# Editing an antibody Fv against a Fis family regulator

A protein surface that mixes helices with loops poses a problem of chemical matching. A binder must cover greasy side chains without burying unpaired charges, and must offer hydrogen-bond partners to any exposed backbone it covers. Here the surface belongs to a Fis family transcriptional regulator from Paraburkholderia, possibly to just one domain of it, and the binder is an antibody Fv.

Target sequence: MLLPLPAATVRALSLESHTALAAVIAGHATAPVVNRLFKTLYLTWFLQQGMGELPETEAFRSAEAALMLCSRCVREGREWRLAEAGRVALCHILALNDHLLACAPAHCHAEATRRLRKLATSRALGASSDLP

Starting heavy and light chains: VH: EVQLQESGPSLVKPSQTLSLTCSVTGDSITRYSWSWIRKFPGNKLEYMGYIYGSEYTYYHPSLKSRISITRDTSKNQHYLQLSSVTTEDTATYYCANFGGSYWGEGTLVTVSA VL: DIVLTQSPATLSVTPGDSVSLSCRASQSIGSLLHWYQQKSHESPRLLIKYASILLSGIPSRFSGSGSGTDFTLSINSVETEDFGMYFCQQVSKDLRTFGGGTKLEIK

Here is the predicted structure of the unmutated complex.
Amino acid sequence: MLLPLPAATVRALSLESHTALAAVIAGHATAPVVNRLFKTLYLTWFLQQGMGELPETEAFRSAEAALMLCSRCVREGREWRLAEAGRVALCHILALNDHLLACAPAHCHAEATRRLRKLATSRALGASSDLP
Amino acid sequence: EVQLQESGPSLVKPSQTLSLTCSVTGDSITRYSWSWIRKFPGNKLEYMGYIYGSEYTYYHPSLKSRISITRDTSKNQHYLQLSSVTTEDTATYYCANFGGSYWGEGTLVTVSA
Amino acid sequence: DIVLTQSPATLSVTPGDSVSLSCRASQSIGSLLHWYQQKSHESPRLLIKYASILLSGIPSRFSGSGSGTDFTLSINSVETEDFGMYFCQQVSKDLRTFGGGTKLEIK
């Protein structure tokens, strides 16, 4: 089946991601919020590859670094503010995710989802180098 | 850097099959989806189709009965076959990745008796 | 099929002029439109993806805007290397159609 995801599904996924980013920008990061952003980050990476687009490596690395720091601060109960570079990178990634979800065939999304699950399993068992 | 190069005959007779090869260097073809596009005299571009993975293809509806796009991962190549050609198939043929960021140089194919 | 209509067909300008090229879609495609440049004897070169995202290595004098059915490629202060053909492509459907092109030429 080659059809893109239903528009309502795309809007729901987009809303979840943008709401999570707004919470982080407002200083209200929680483990579930940060986990949502990690999922969006890696899904965007895998979708770009499956769609045959040139990957946004610099934006990805900046967003990942910002989320890793945010995650650590949440675990340790420390105050943390999203730096401007991290905010710009995350905004870019979420916008790109919106575009990719709107036009990716269902099989591209399914492949990206399988790769996301594989990455999560690999990190639960040990480090993985599936990313840059 | 990913680079693409088309190869194949520049002259094909009507009713024959046009066969072109796209050779990819700089990365594995398994990493991307691959497209064929042609440019007719008069600067009209037509998207012919793409291949995703080992088994999935999409073809332009008007070409579906006579087009085949395939790949060979061991040679890092993908291929276009267009059967039963006519003079209306005269065009410059390009291979590209699905996202459009990498293009081959193009190869002019003339269909003439 | 989604038809893309580009206008004007030809645009004659002097280097240093600023210009806008139009692409209109026969139905809404959101922001799912790419812009390509093709100079004589060269392959198409992707300039802008998803209506407004400039690819790495493309000069900042290029920009894109629009959504829905009406899209614009803008070039601030045209340089001599900018002359050539410009094509829009919709990417909202598997049948990815191109516009007829706009020729940007020296006056």

All structures and outcomes here come from computation, and none is measured. Residues are numbered sequentially along each chain, not by an antibody convention, and binder residues are marked heavy or light. Each trial edits the running best, initially the starting design, which has no reliably modelled position on the target.

## The first and second CDRs, and the base of CDR-H3

Trial 1 makes light L32P in CDR-L1, and the predicted association is disfavored relative to the running best. Proline shortens the side chain and restricts the backbone. Neither version settles into a dependable pose, so contacts cannot explain the loss.

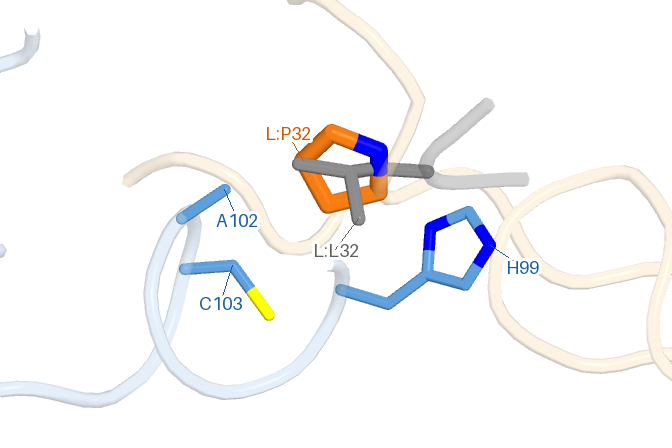
Light L32P with target His99, Ala102 and Cys103, showing the old side chain in gray, the new in orange and target residues in blue. These views use one predicted model apiece and draw its polar contacts as dashes; only those that persist from model to model count as bonds in the text.

In trial 2, the heavy R31S variant is a weaker predicted binder than the running best. This CDR-H1 edit trades a long, positive side chain for a small hydroxyl, but the placement is too uncertain to say what arginine contributes.

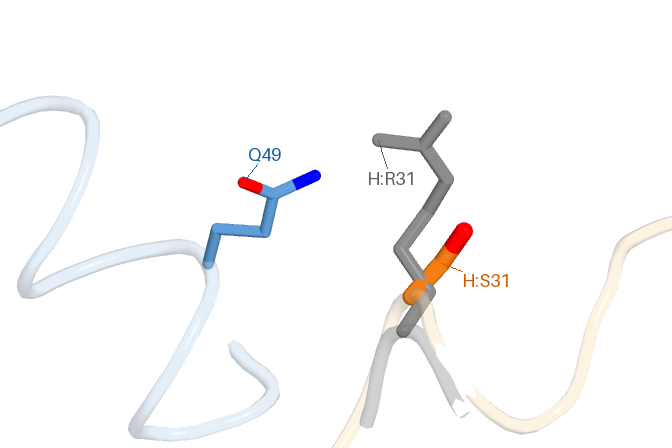
Heavy R31S with target Gln49.

Trial 3 makes light Y50R in CDR-L2, and against the running best this variant is probably the weaker binder in the model. A flexible cation replaces a flat aromatic ring, and the docking remains unresolved.

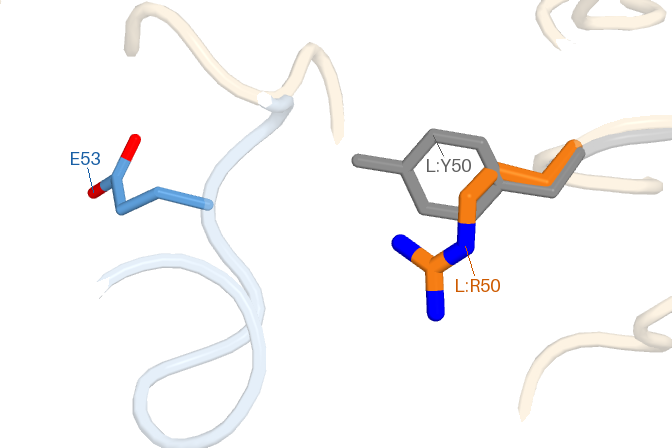
Light Y50R with target Glu53, the old binder laid onto the new pose.

When trial 4 introduces heavy G53N in CDR-H2, looser binding is predicted. Asparagine adds polar bulk and removes some of glycine's backbone freedom. Either might matter, but there are no trustworthy contacts to consult.

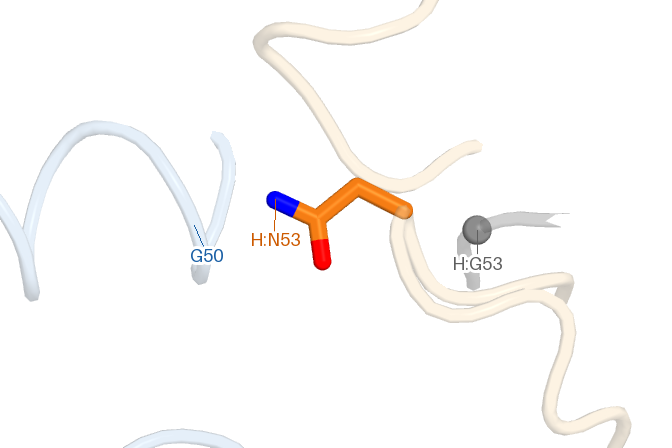
Heavy G53N with target Gly50.

Trial 5 combines heavy N97R/light Y50Q, and the modelled interaction is weakened. CDR-H3 gains a bulky cation while CDR-L2 exchanges its ring for an amide. The pose stays uncertain, and the loss cannot be assigned to either edit. The starting design remains the running best.

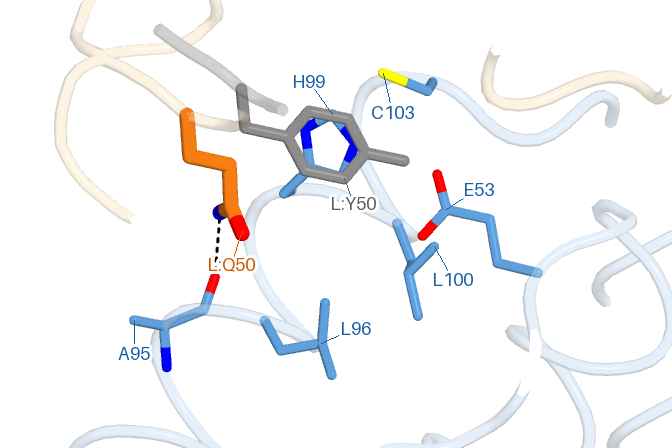
Light Y50Q with target Glu53, Ala95, Leu96, His99, Leu100 and Cys103.

## CDR-L3 and the heavy-chain aromatics

Trial 6 makes light K93G in CDR-L3, and predicted affinity improves. The design now takes a readable position on the target, although light Gly93 itself makes no consistent contact. The benefit is presumably indirect: losing lysine's bulk or charge, or gaining glycine's flexibility, may let the loop fit. This edit is carried forward.

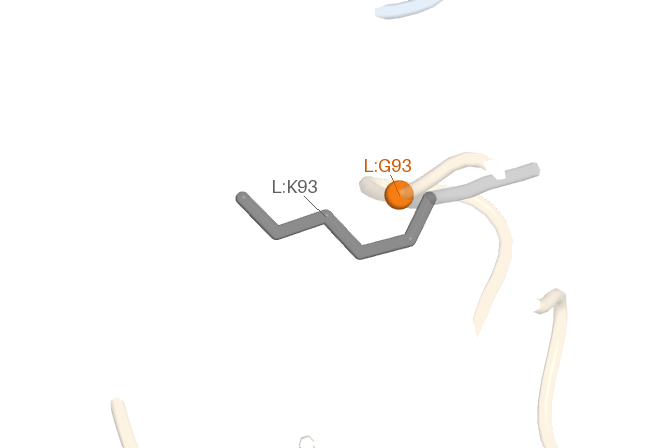
Light K93G, with no target residue near enough to draw.

For the binder carrying heavy Y56S, in trial 7, the computed association is strongly disfavored relative to the running best. In CDR-H2, heavy Tyr56 rests against target Leu2 and His107, and with serine the model no longer places the binder reliably. Serine keeps a hydroxyl but lacks the reach and surface of the ring, which probably bridges these two target residues.

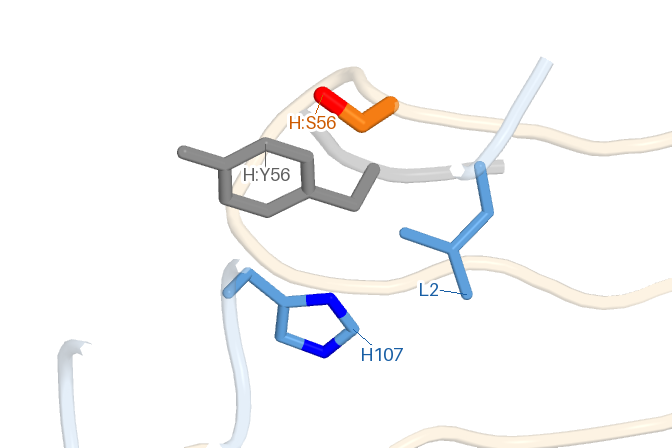
Heavy Y56S with target Leu2 and His107.

In trial 8, the light V91I variant is predicted to bind more weakly than the running best. Valine at this CDR-L3 position only grazes target Cys103, and the slightly larger isoleucine does no more. Heavy Tyr56 gains a contact with target Met1, so the contacts do not account for the decline.

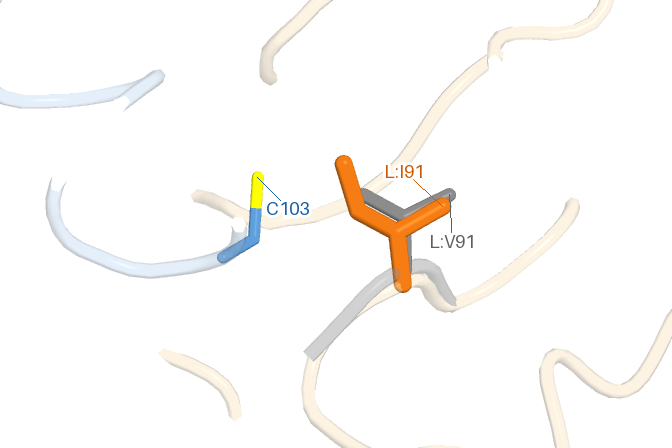
Light V91I with target Cys103.

Trial 9 makes heavy F98I in CDR-H3, and against the running best this is probably a much weaker binder in the model. Heavy Phe98 lies against target Met51, whereas the isoleucine variant has no dependable pose. Both side chains are hydrophobic, so shape seems to matter: a broad ring can cradle methionine in a way that a branched side chain may not.

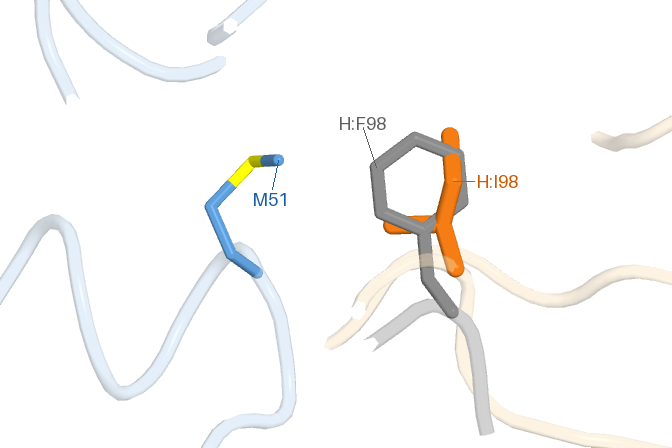
Heavy F98I with target Met51.

## CDR-L1 and CDR-L2 beside the target helix

Trial 10 introduces light L32P, now alongside light Gly93, and much tighter binding is predicted. Light Leu32 sits against target Ala102 and Cys103, while proline only brushes Cys103. The gains appear elsewhere. Light Gly93 forms a main-chain hydrogen bond with target Cys103, and light Asp94 meets target Met1 and bonds backbone to backbone with target Leu2. Heavy Arg31 also loses its unfavorable proximity to target Arg115, another positive residue.

The compact proline plausibly makes room for CDR-L3 to reach the target backbone. The same edit loses in trial 1, where light Lys93 is still present, so its value depends on that neighboring loop. It is carried forward.

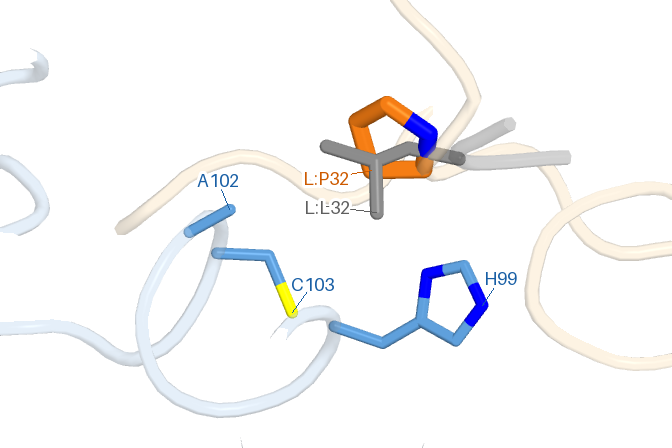
Light L32P with target His99, Ala102 and Cys103.

Trial 11 combines light I53R/V91I, and the modelled interaction is strengthened. In CDR-L2, light Ile53 makes only glancing contact with target His99. Arginine forms a salt bridge with target Glu56, hydrogen-bonds to His92 and lies along Leu96, making use of both its charged tip and its aliphatic stem. Light Ile91 now sits firmly against target Cys103, which valine only grazes, and light Ser31 gains a hydrogen bond to target His99.

The arginine is a tempting explanation, since V91I alone loses in trial 8. That trial precedes the proline, however, and I53R is never tested alone, so the credit stays with the pair. Both edits are carried forward.

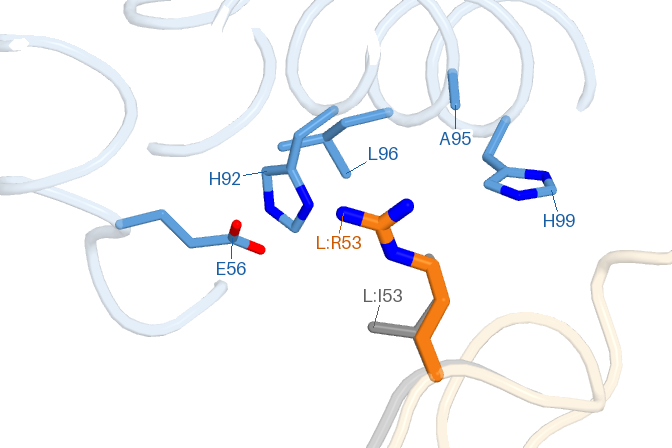
Light I53R with target Glu56, His92, Ala95, Leu96 and His99.

Trial 12 makes light Y50N, and predicted affinity is severely compromised. Light Tyr50 hydrogen-bonds to target Glu53 and presses against Glu53, His99 and Cys103. With asparagine, the binder's placement becomes uncertain. The short amide probably cannot cover the helix while reaching the carboxylate. The earlier losses with arginine and, in a paired edit, glutamine are consistent with a need for the ring.

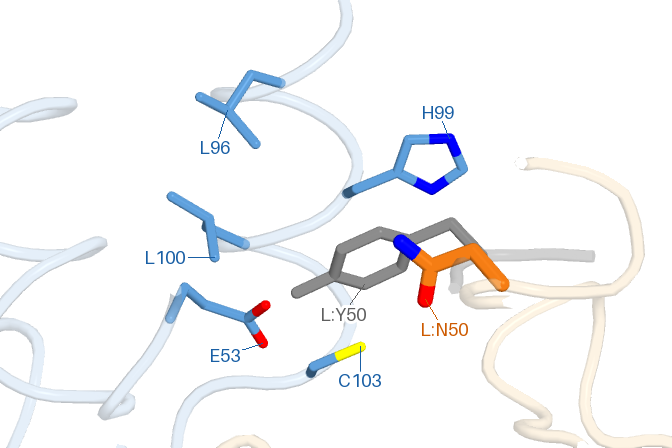
Light Y50N with target Glu53, Leu96, His99, Leu100 and Cys103.

## CDR-L3 and CDR-H3 at the target's loops

For the binder carrying light D94M, in trial 13, the predicted association is heavily disfavored relative to the running best. Light Asp94 contacts target Met1 and Leu2, and hydrogen-bonds to the Leu2 backbone through both its main chain and its side chain. Methionine keeps the main-chain bond and the Leu2 contact and reaches target Pro105, but gives up the side-chain bond and Met1.

The heavy chain's contacts shift too. Heavy Tyr56 loses its packing and hydrogen bond with target Leu2, heavy Tyr58 moves from target Met1 to Leu2, and heavy Tyr50 comes against target His107. Aspartate thus appears to hold the target's N-terminal segment in register, a job that added hydrophobic surface does not replace.

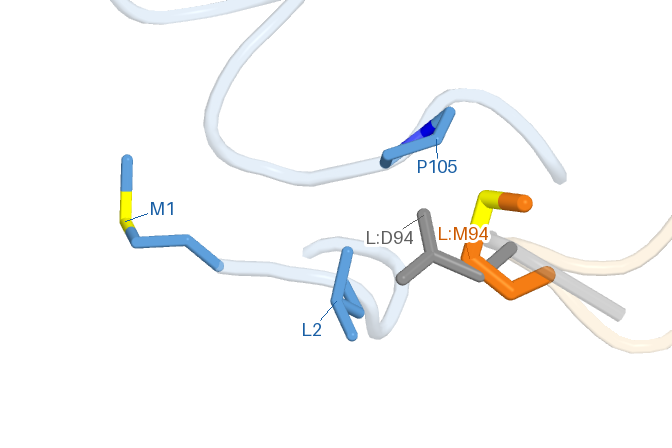
Light D94M with target Met1, Leu2 and Pro105.

In trial 14, the heavy G99T/light D94P variant is a far weaker predicted binder than the running best. Before the edits, heavy Gly99 in CDR-H3 shares a main-chain hydrogen bond with target Met51, and light Asp94 holds target Met1 and Leu2. Afterward, no reliable pose remains. Threonine may crowd a close backbone approach, and proline has neither a carboxylate nor a backbone NH. Either edit, or both, could be responsible.

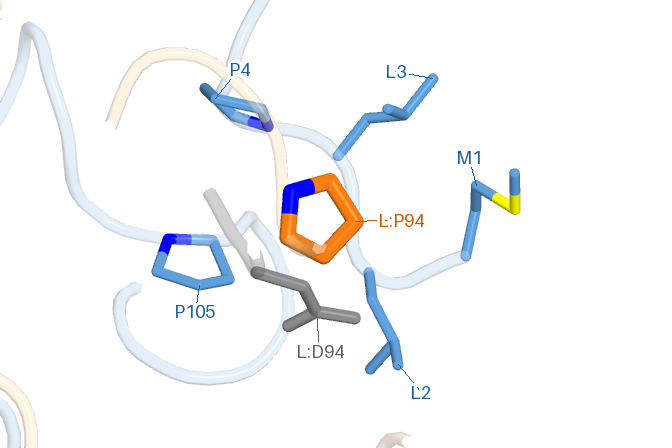
Light D94P with target Met1, Leu2, Leu3, Pro4 and Pro105.

## The assembled interface

The best design overall comes from trial 11 and carries light L32P/I53R/V91I/K93G with an unchanged heavy chain. It is predicted to bind far better than the starting design, through a confidently modelled interface.

Final heavy and light chains: VH: EVQLQESGPSLVKPSQTLSLTCSVTGDSITRYSWSWIRKFPGNKLEYMGYIYGSEYTYYHPSLKSRISITRDTSKNQHYLQLSSVTTEDTATYYCANFGGSYWGEGTLVTVSA VL: DIVLTQSPATLSVTPGDSVSLSCRASQSIGSPLHWYQQKSHESPRLLIKYASRLLSGIPSRFSGSGSGTDFTLSINSVETEDFGMYFCQQISGDLRTFGGGTKLEIK

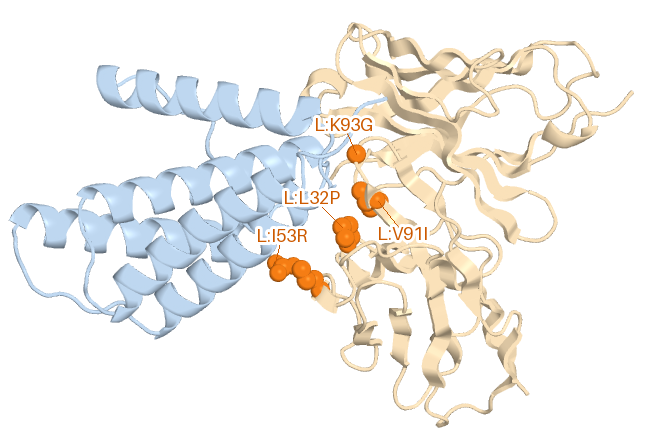
The whole final complex, with the target pale blue, the binder pale orange and side chains that differ from the start as orange spheres.

## What this target wants from a binder

The predictions favor aromatic side chains at three separate places: light Tyr50 against target Glu53, His99 and Cys103, heavy Phe98 against target Met51 and Pro105, and heavy Tyr56 at target Leu2. Heavy Tyr50, Tyr52 and Tyr58 add contacts with target His107 and Met1, though no trial edits them.

They also favor close pairing with the target backbone. Light Gly93 bonds to target Cys103, and light Asp94 offers a short polar side chain to target Leu2. A compact proline at light 32 helps once Gly93 is present. Heavy Asn97, Gly99 and Ser101 bond to the backbone of target Met51 and Gly52, although their individual worth is untested.

The acidic patch at target Glu53 and Glu56 is met by positive charge from light Arg53 and the framework residue light Lys49. The support for Arg53 is shared with light Ile91, which supplies hydrophobic contact at target Cys103.

The predictions argue against replacing the rings at light 50, heavy 56 and heavy 98 with non-aromatic side chains, keeping lysine at light 93, or trading the hydrogen bonding of light Asp94 for hydrophobic bulk.